A binder for this site on a bacterial MOSC domain-containing protein has a mixed surface to match: a short helix rich in nonpolar side chains, a glycine-containing loop, and several acidic groups. Any polar atom it covers gives up water and needs another partner.

Target sequence: MLGPSSEQVAEKSEAHVVAVCISEGGVPKQPQDRVRVTTSGLEGDAQEHAKHRKPTRAVSLFDEEILLQLREEGYDVSPGSIGENITLRNVHVQSLPPGTILEIGEVRIRLEEPRKPCFVLDVIDERLKDVLVGRCGYMGSVLREGEIRPGMPVTVNSSAERLVGDDHSAR

Starting minibinder, 73 residues: NALYDFRQAQYFLRNFQRSYRRFLAEVRRAGRSTGEDEEEAAMFRRYLRYLRRFIYQQYQAYLASLRRRRHHQ

Computed backbone of the complex, before any changes:
């Protein structure tokens, strides 16, 4: 087997987008057939918190595996329930380091910081903000815009490898 | 279904109002309000405004669903 970079190819073949979710104002968000990802966030997502919106928090990502854990713990949640924009499977963003770059079609998203639970989750269940500490997903910045849909594969790259193949300059 | 969605929106509002009352009680118990407390209170009030709009939207969707059912019967 080749070195560690070769093994990321095998993991990429199974990693994919489960859902892309937006709402007119916060939690919960509703899955869509497709969305456009911009440097300001998902188009149509009514995150009207202009003073809270930063380029480093343009999109929120969450692992479907954690949704499944929450359902086993008795919480009535599904993609978008935690207020996440992009629900992922076989990526495990919660365990990835900051600076990791996710490639989804033309879209490039850098993981910036683990997401902290917020009191707005109380609309679903008052205990969610406590049980989600340490497993509330990730906030990301958008390095390259584009469209994403459920089912699209996800490529996971370290920051050192993030733009291999994006540089089309022959020089 | 639309009726379920409308009932869920009402449930969300009740949950959030309870959360806000607990936050206010905790600020009062501490005996001192900080700038961070004022910012959080503002976020609560903004989200309550959103929830009222959301409930109205879900109610209108429910009414529309009743009209569609009569049309199909």
């Amino acid at each position: 087997m080749l070195g560690p970079s070769s093994e990321q190819v095998a993991e990429k073949s199974e990693a994919h987008v489960v859902a892309v979710c937006i709402s007119e104002g916060g939690v919960p968000k509703q899955p869509q057939d497709r969305v456009r990802v911009t440097t300001s966030g998902l188009e149509g997502d009514a995150q009207e918190h202009a003073k809270h919106r930063k380029p480093t928090r343009a999109v929120s990502l969450f692992d479907e595996e954690i949704l499944l854990q929450l359902r086993e713990e008795g919480y009535d949640v599904s993609p978008g329930s935690i207020g996440e924009n992009i629900t992922l499977r076989n990526v495990h963003v919660q365990s990835l380091p900051p600076g990791t770059i996710l490639e989804i079609g033309e879209v490039r998203i850098r993981l910036e910081e683990p997401r902290k639970p917020c009191f707005v989750l109380d609309v679903i269940d008052e205990r969610l903000k406590d049980v989600l500490v340490g497993r509330c997903g990730y906030m990301g910045s958008v390095l390259r815009e584009g469209e994403i849909r459920p089912g699209m594969p996800v490529t996971v790259n370290s920051s050192a490898e993030r733009l291999v193949g994006d540089d089309h300059s022959a020089r | 279904n639309a009726l379920y969605d409308f009932r869920q929106a009402q449930y969300f509002l009740r949950n959030f109002q309870r959360s806000y009352r607990r936050f206010l009680a905790e600020v009062r118990r501490a005996g001192r309000s900080t700038g961070e407390d004022e910012e959080e209170a503002a976020m609560f009030r903004r989200y309550l405004r959103y929830l009222r709009r959301f409930i109205y939207q879900q109610y209108q969707a429910y009414l529309a669903s009743l009209r569609r059912r009569r049309h199909h019967q």

At the outset, the binder's first helix lies against the target helix from F119 to I124, while its second helix reaches from target F119 to the loop at E24–V27. Each variant is compared with the baseline, the best design up to that point. All structures and changes in binding are computed, not measured.

## Variant 1: R46K

The prediction for R46K is a probable gain in affinity. On the binder's second helix, arginine has no stable partner, and lysine only grazes target E48. The charges are complementary, but so faint a contact hardly explains the gain. K46 is carried forward.

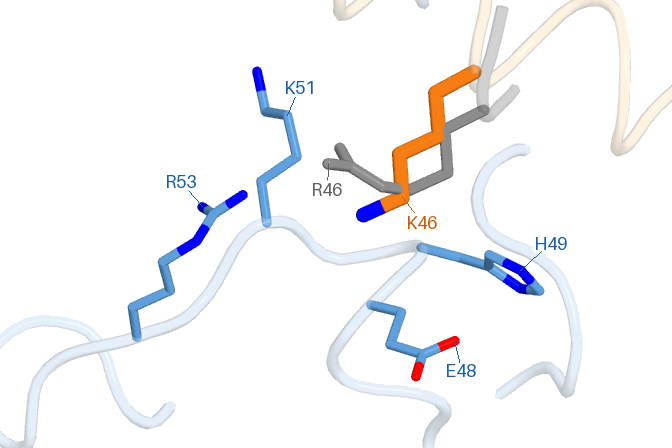
R46K, with the old side chain in gray, the new one in orange, and target E48, H49, K51 and R53 in blue. Dashes in these pictures mark polar contacts in a single prediction; a bond that most other predictions lack is treated as absent in the text.

## Variant 2: Y11R

Predicted binding improves after Y11R. The tyrosine, on the first helix, makes no lasting contact, whereas arginine just reaches target D76. Binder M43 also gains contact with target H49. A positive charge near the aspartate plausibly helps, and R11 joins the baseline.

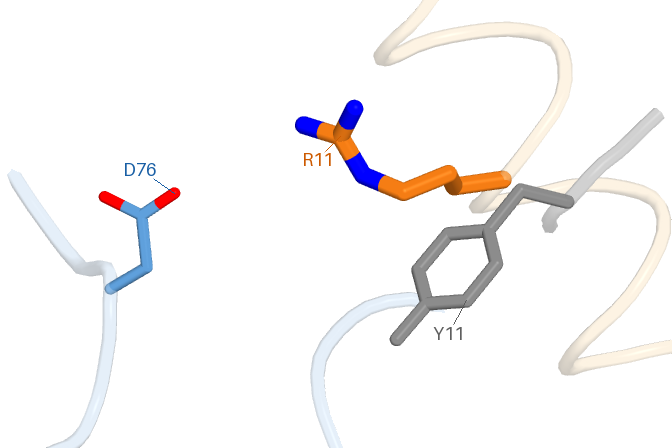
Y11R beside target D76.

## Variant 3: R53P

Relative to the baseline, R53P greatly weakens the modelled association. The arginine's salt bridge to target E24 disappears, and proline makes no steady contact in its place. Binder F16 loses its packing against target F119, V120 and D122, although binder R18 gains a salt bridge to target E126. Proline lacks a backbone amide hydrogen and may distort the second helix, which would explain such distant effects. R53 stays.

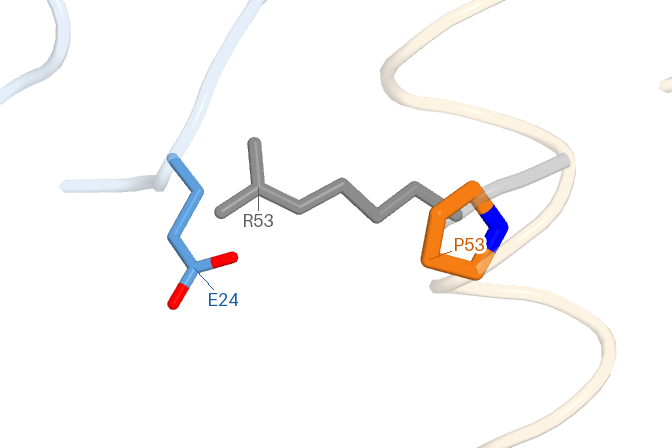
R53P beside target E24.

## Variant 4: E40Q/F44Y

The E40Q/F44Y variant, modelled in complex with the target, appears to be a stronger binder. Both second-helix positions rest against target F119 before and after, while binder Y47 loses its packing with target V27. One replacement removes a charge beside a nonpolar ring, and the other adds a hydroxyl to an aromatic side chain. Their contributions cannot be separated here, and both are kept.

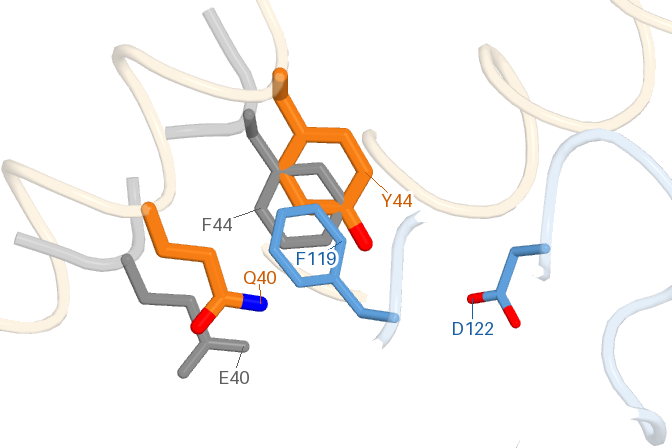
E40Q/F44Y with target F119 and D122.

## Variant 5: Y44W

The predicted grip of the Y44W variant loosens sharply. Tryptophan keeps tyrosine's contact with target F119 and adds V120, but binder F16 loses target F119, V120 and D122. The larger ring seems to win its extra contact by crowding out a residue of the other helix. Y44 remains.

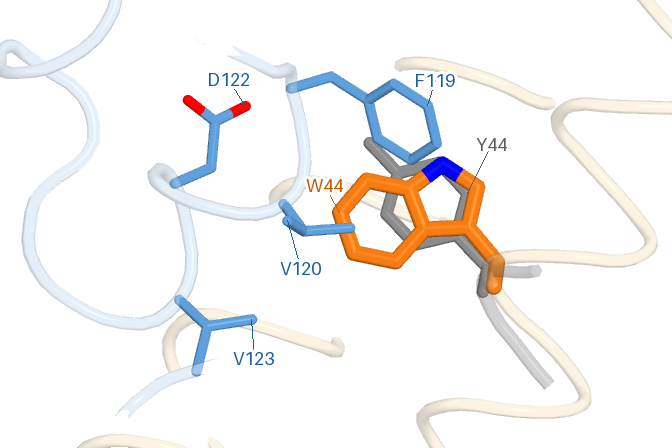
Y44W with target F119, V120, D122 and V123.

## Variant 6: N15D

N15D is expected to give a far poorer binder than the baseline. From the first helix, asparagine lies against target V123 and hydrogen-bonds to the backbone of V123 and I124. Aspartate merely brushes target D122. Though similar in size, it cannot donate hydrogen bonds from its side chain, and its charge is probably unwelcome beside another acid. The replacement is dropped.

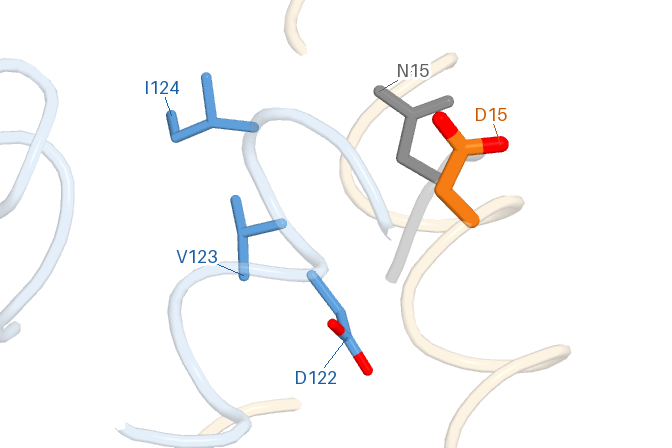
N15D with target D122, V123 and I124.

## Variant 7: Y44M

For Y44M, the computed result is a probable loss in affinity. Methionine touches target F119 just as tyrosine does, so the contacts alone do not explain it. A flexible chain may fit the phenyl ring less well than a flat aromatic one. The baseline keeps tyrosine.

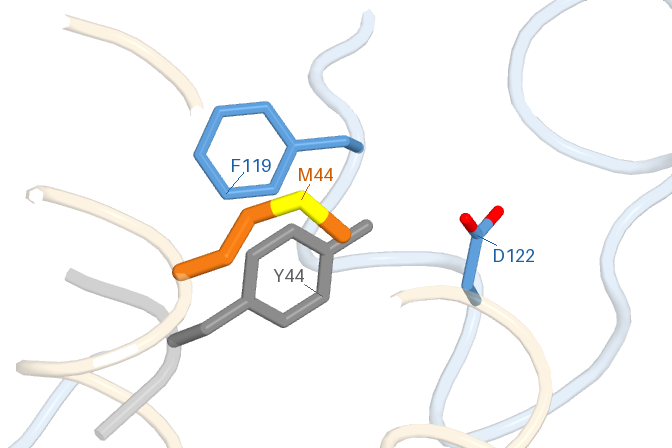
Y44M with target F119 and D122.

## Variant 8: Y47N

Modelled binding improves greatly after Y47N. In the baseline, this second-helix tyrosine lies across target G25, G26 and V120. Asparagine keeps the G26 contact and hydrogen-bonds to the backbone of target V27. Binder K46 now meets target G25, and binder Y50 gains target S23 and G26. The smaller polar side chain apparently lets the helix settle against the loop, whose glycines leave the backbone accessible. N47 is carried forward.

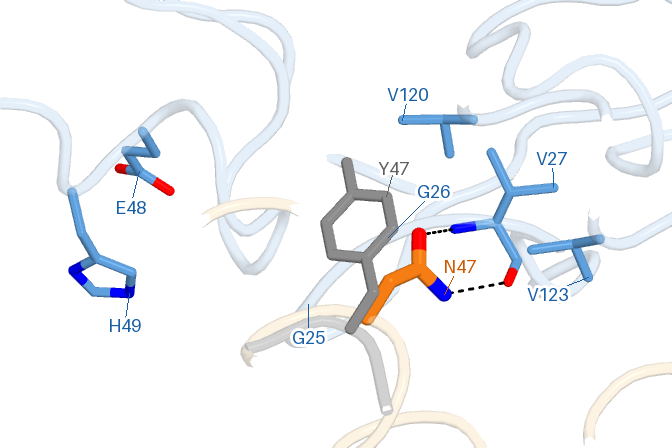
Y47N with target G25, G26, V27, E48, H49, V120 and V123.

## Variant 9: Y50H

Relative to the baseline, Y50H leaves the predicted association essentially unaltered. Tyrosine, on the second helix, covers the target loop from S23 to P28 and hydrogen-bonds to the P28 backbone. Histidine covers only E24 to V27, but keeps that bond and adds one to E24. The new bond may offset the reduced packing. Y50 is retained.

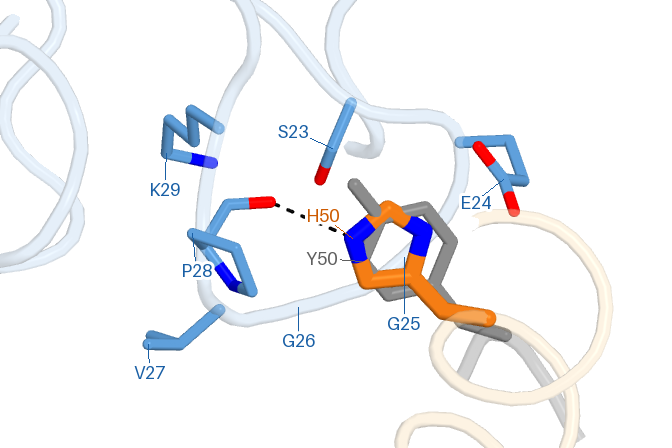
Y50H along the target loop from S23 to K29.

## Variant 10: N15L

Modelled with the target, the N15L variant seems a much weaker binder. Leucine only skims target V123 and I124, without asparagine's bonds to their backbone. Binder F12 exchanges target V123 for V27 and binder S19 gains V123, while binder Q8 loses its bond to target D76 and binder F16 its contact with target D122. Despite the nonpolar side chains nearby, the target's backbone appears to be the partner that matters. N15 stays.

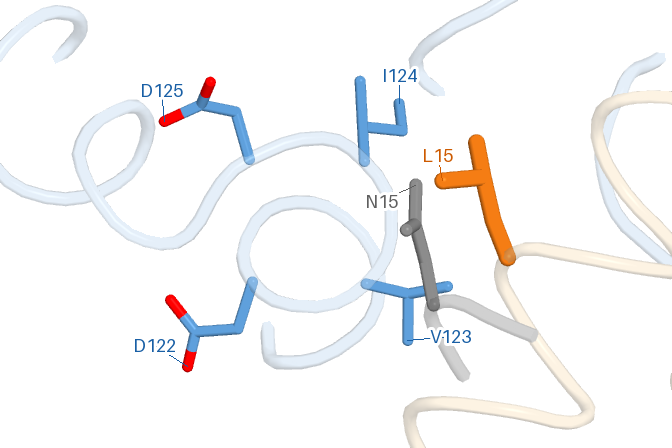
N15L with target D122, V123, I124 and D125.

## Variant 11: Q40Y

The computed grip of the Q40Y variant neither tightens nor loosens appreciably. Glutamine and tyrosine both lean on target F119, and the ring finds no further partner. This suggests a position with room for bulk but little use for it. Q40 remains.

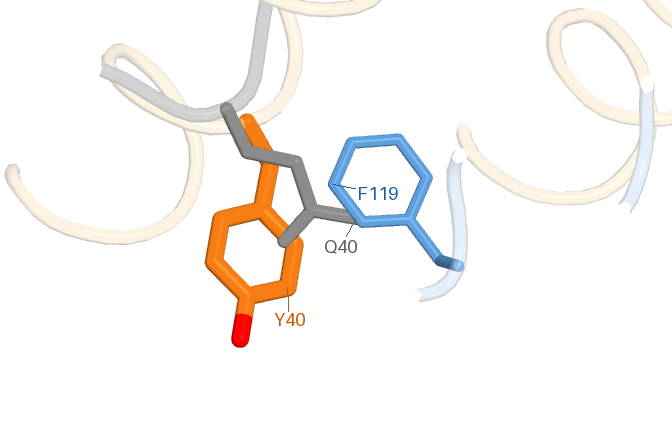
Q40Y beside target F119.

## Variant 12: N15M

With N15M, the binder is predicted to be far poorer than the baseline. Asparagine's hydrogen bonds give way to glancing contact with target V123 and I124. Binder Y4 and Q8 lose their bonds to target D76, and binder F12 leaves V123. New packing, of binder S19 and Y44 against target V123 and binder N47 against target V27, does not compensate. Like aspartate and leucine, methionine has no side-chain donor, a likely common cause. It is not adopted.

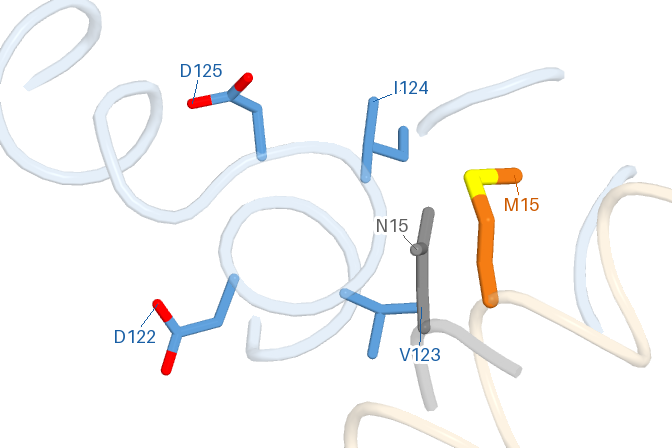
N15M with target D122, V123, I124 and D125.

## Variant 13: S19H

The prediction for S19H is a probable loss in affinity. Serine, on the first helix, both touches and hydrogen-bonds to target D122. Histidine touches D122 and E126 without that bond, and binder N15 loses its packing against target V123. The small hydroxyl seems to fit where a ring disturbs its neighbour. S19 is kept.

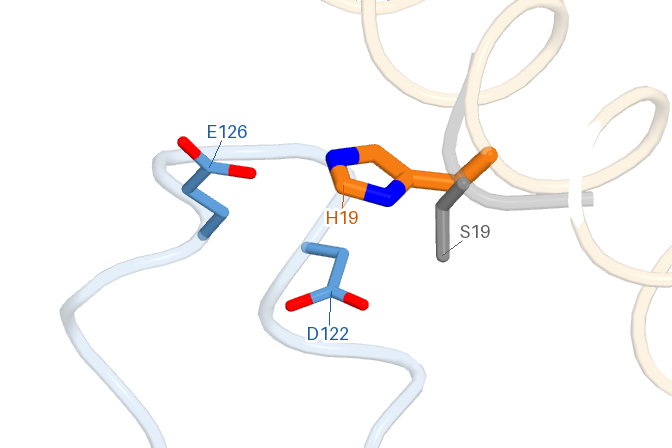
S19H with target D122 and E126.

## Variant 14: R53H

Computed binding remains comparable after R53H. Arginine lies against target E24 and forms a salt bridge with it, whereas histidine scarcely reaches it. The bridge therefore seems to be worth little, which supports backbone distortion as the reason for proline's effect here. The baseline is unchanged.

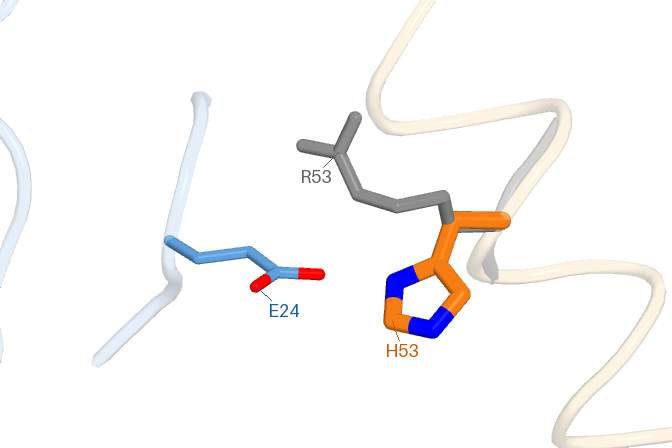
R53H beside target E24.

## Variant 15: Y44R

Relative to the baseline, Y44R greatly weakens the predicted association. Tyrosine rests against target F119, but the arginine variant cannot be placed reliably on the target, so its contacts are unknown. A charged, flexible side chain may be a poor match for that nonpolar ring. Y44 stays.

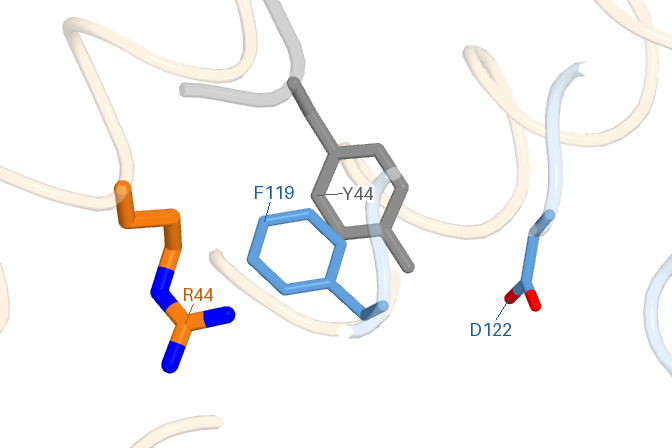
Y44R laid onto the earlier design's pose, with target F119 and D122.

## What the site favors

The best design carries Y11R/E40Q/F44Y/R46K/Y47N. It is predicted to bind far better than the start, and its interface is modelled with confidence.

Final sequence: NALYDFRQAQRFLRNFQRSYRRFLAEVRRAGRSTGEDEEQAAMYRKNLRYLRRFIYQQYQAYLASLRRRRHHQ

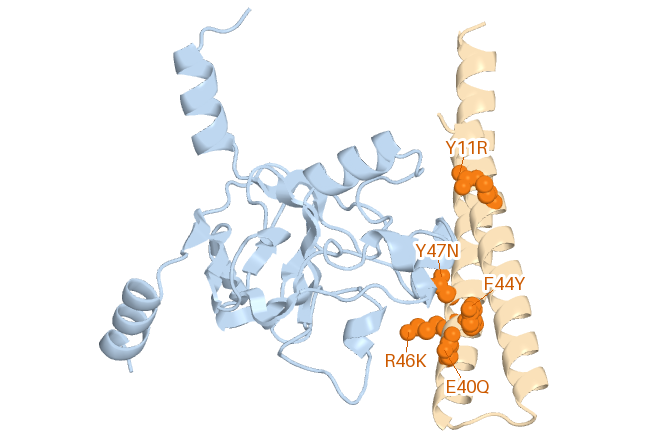
The whole final complex, with the target in pale blue, the binder in pale orange, and side chains that differ from the start as orange spheres.

The predictions favor nonpolar packing against the target helix, supplied by binder F12, F16, M43, Y44 and L51. At binder position 44, facing target F119, a single aromatic ring fares better than tryptophan, methionine or arginine.

They also favor small polar side chains at particular points: binder N15 for the target backbone at V123 and I124, binder S19 for target D122, and binder N47 for the target backbone at V27. A ring at binder position 50, either tyrosine or histidine, covers the adjoining loop. Binder R11 is preferred near target D76, with which it forms a salt bridge in the final model, and binder K46 beside target G25.

Binder positions 40 and 53 allow some variation. The predictions argue against proline within the second helix, bulk at positions 19 and 47, and an acidic or nonpolar replacement for the amide of N15.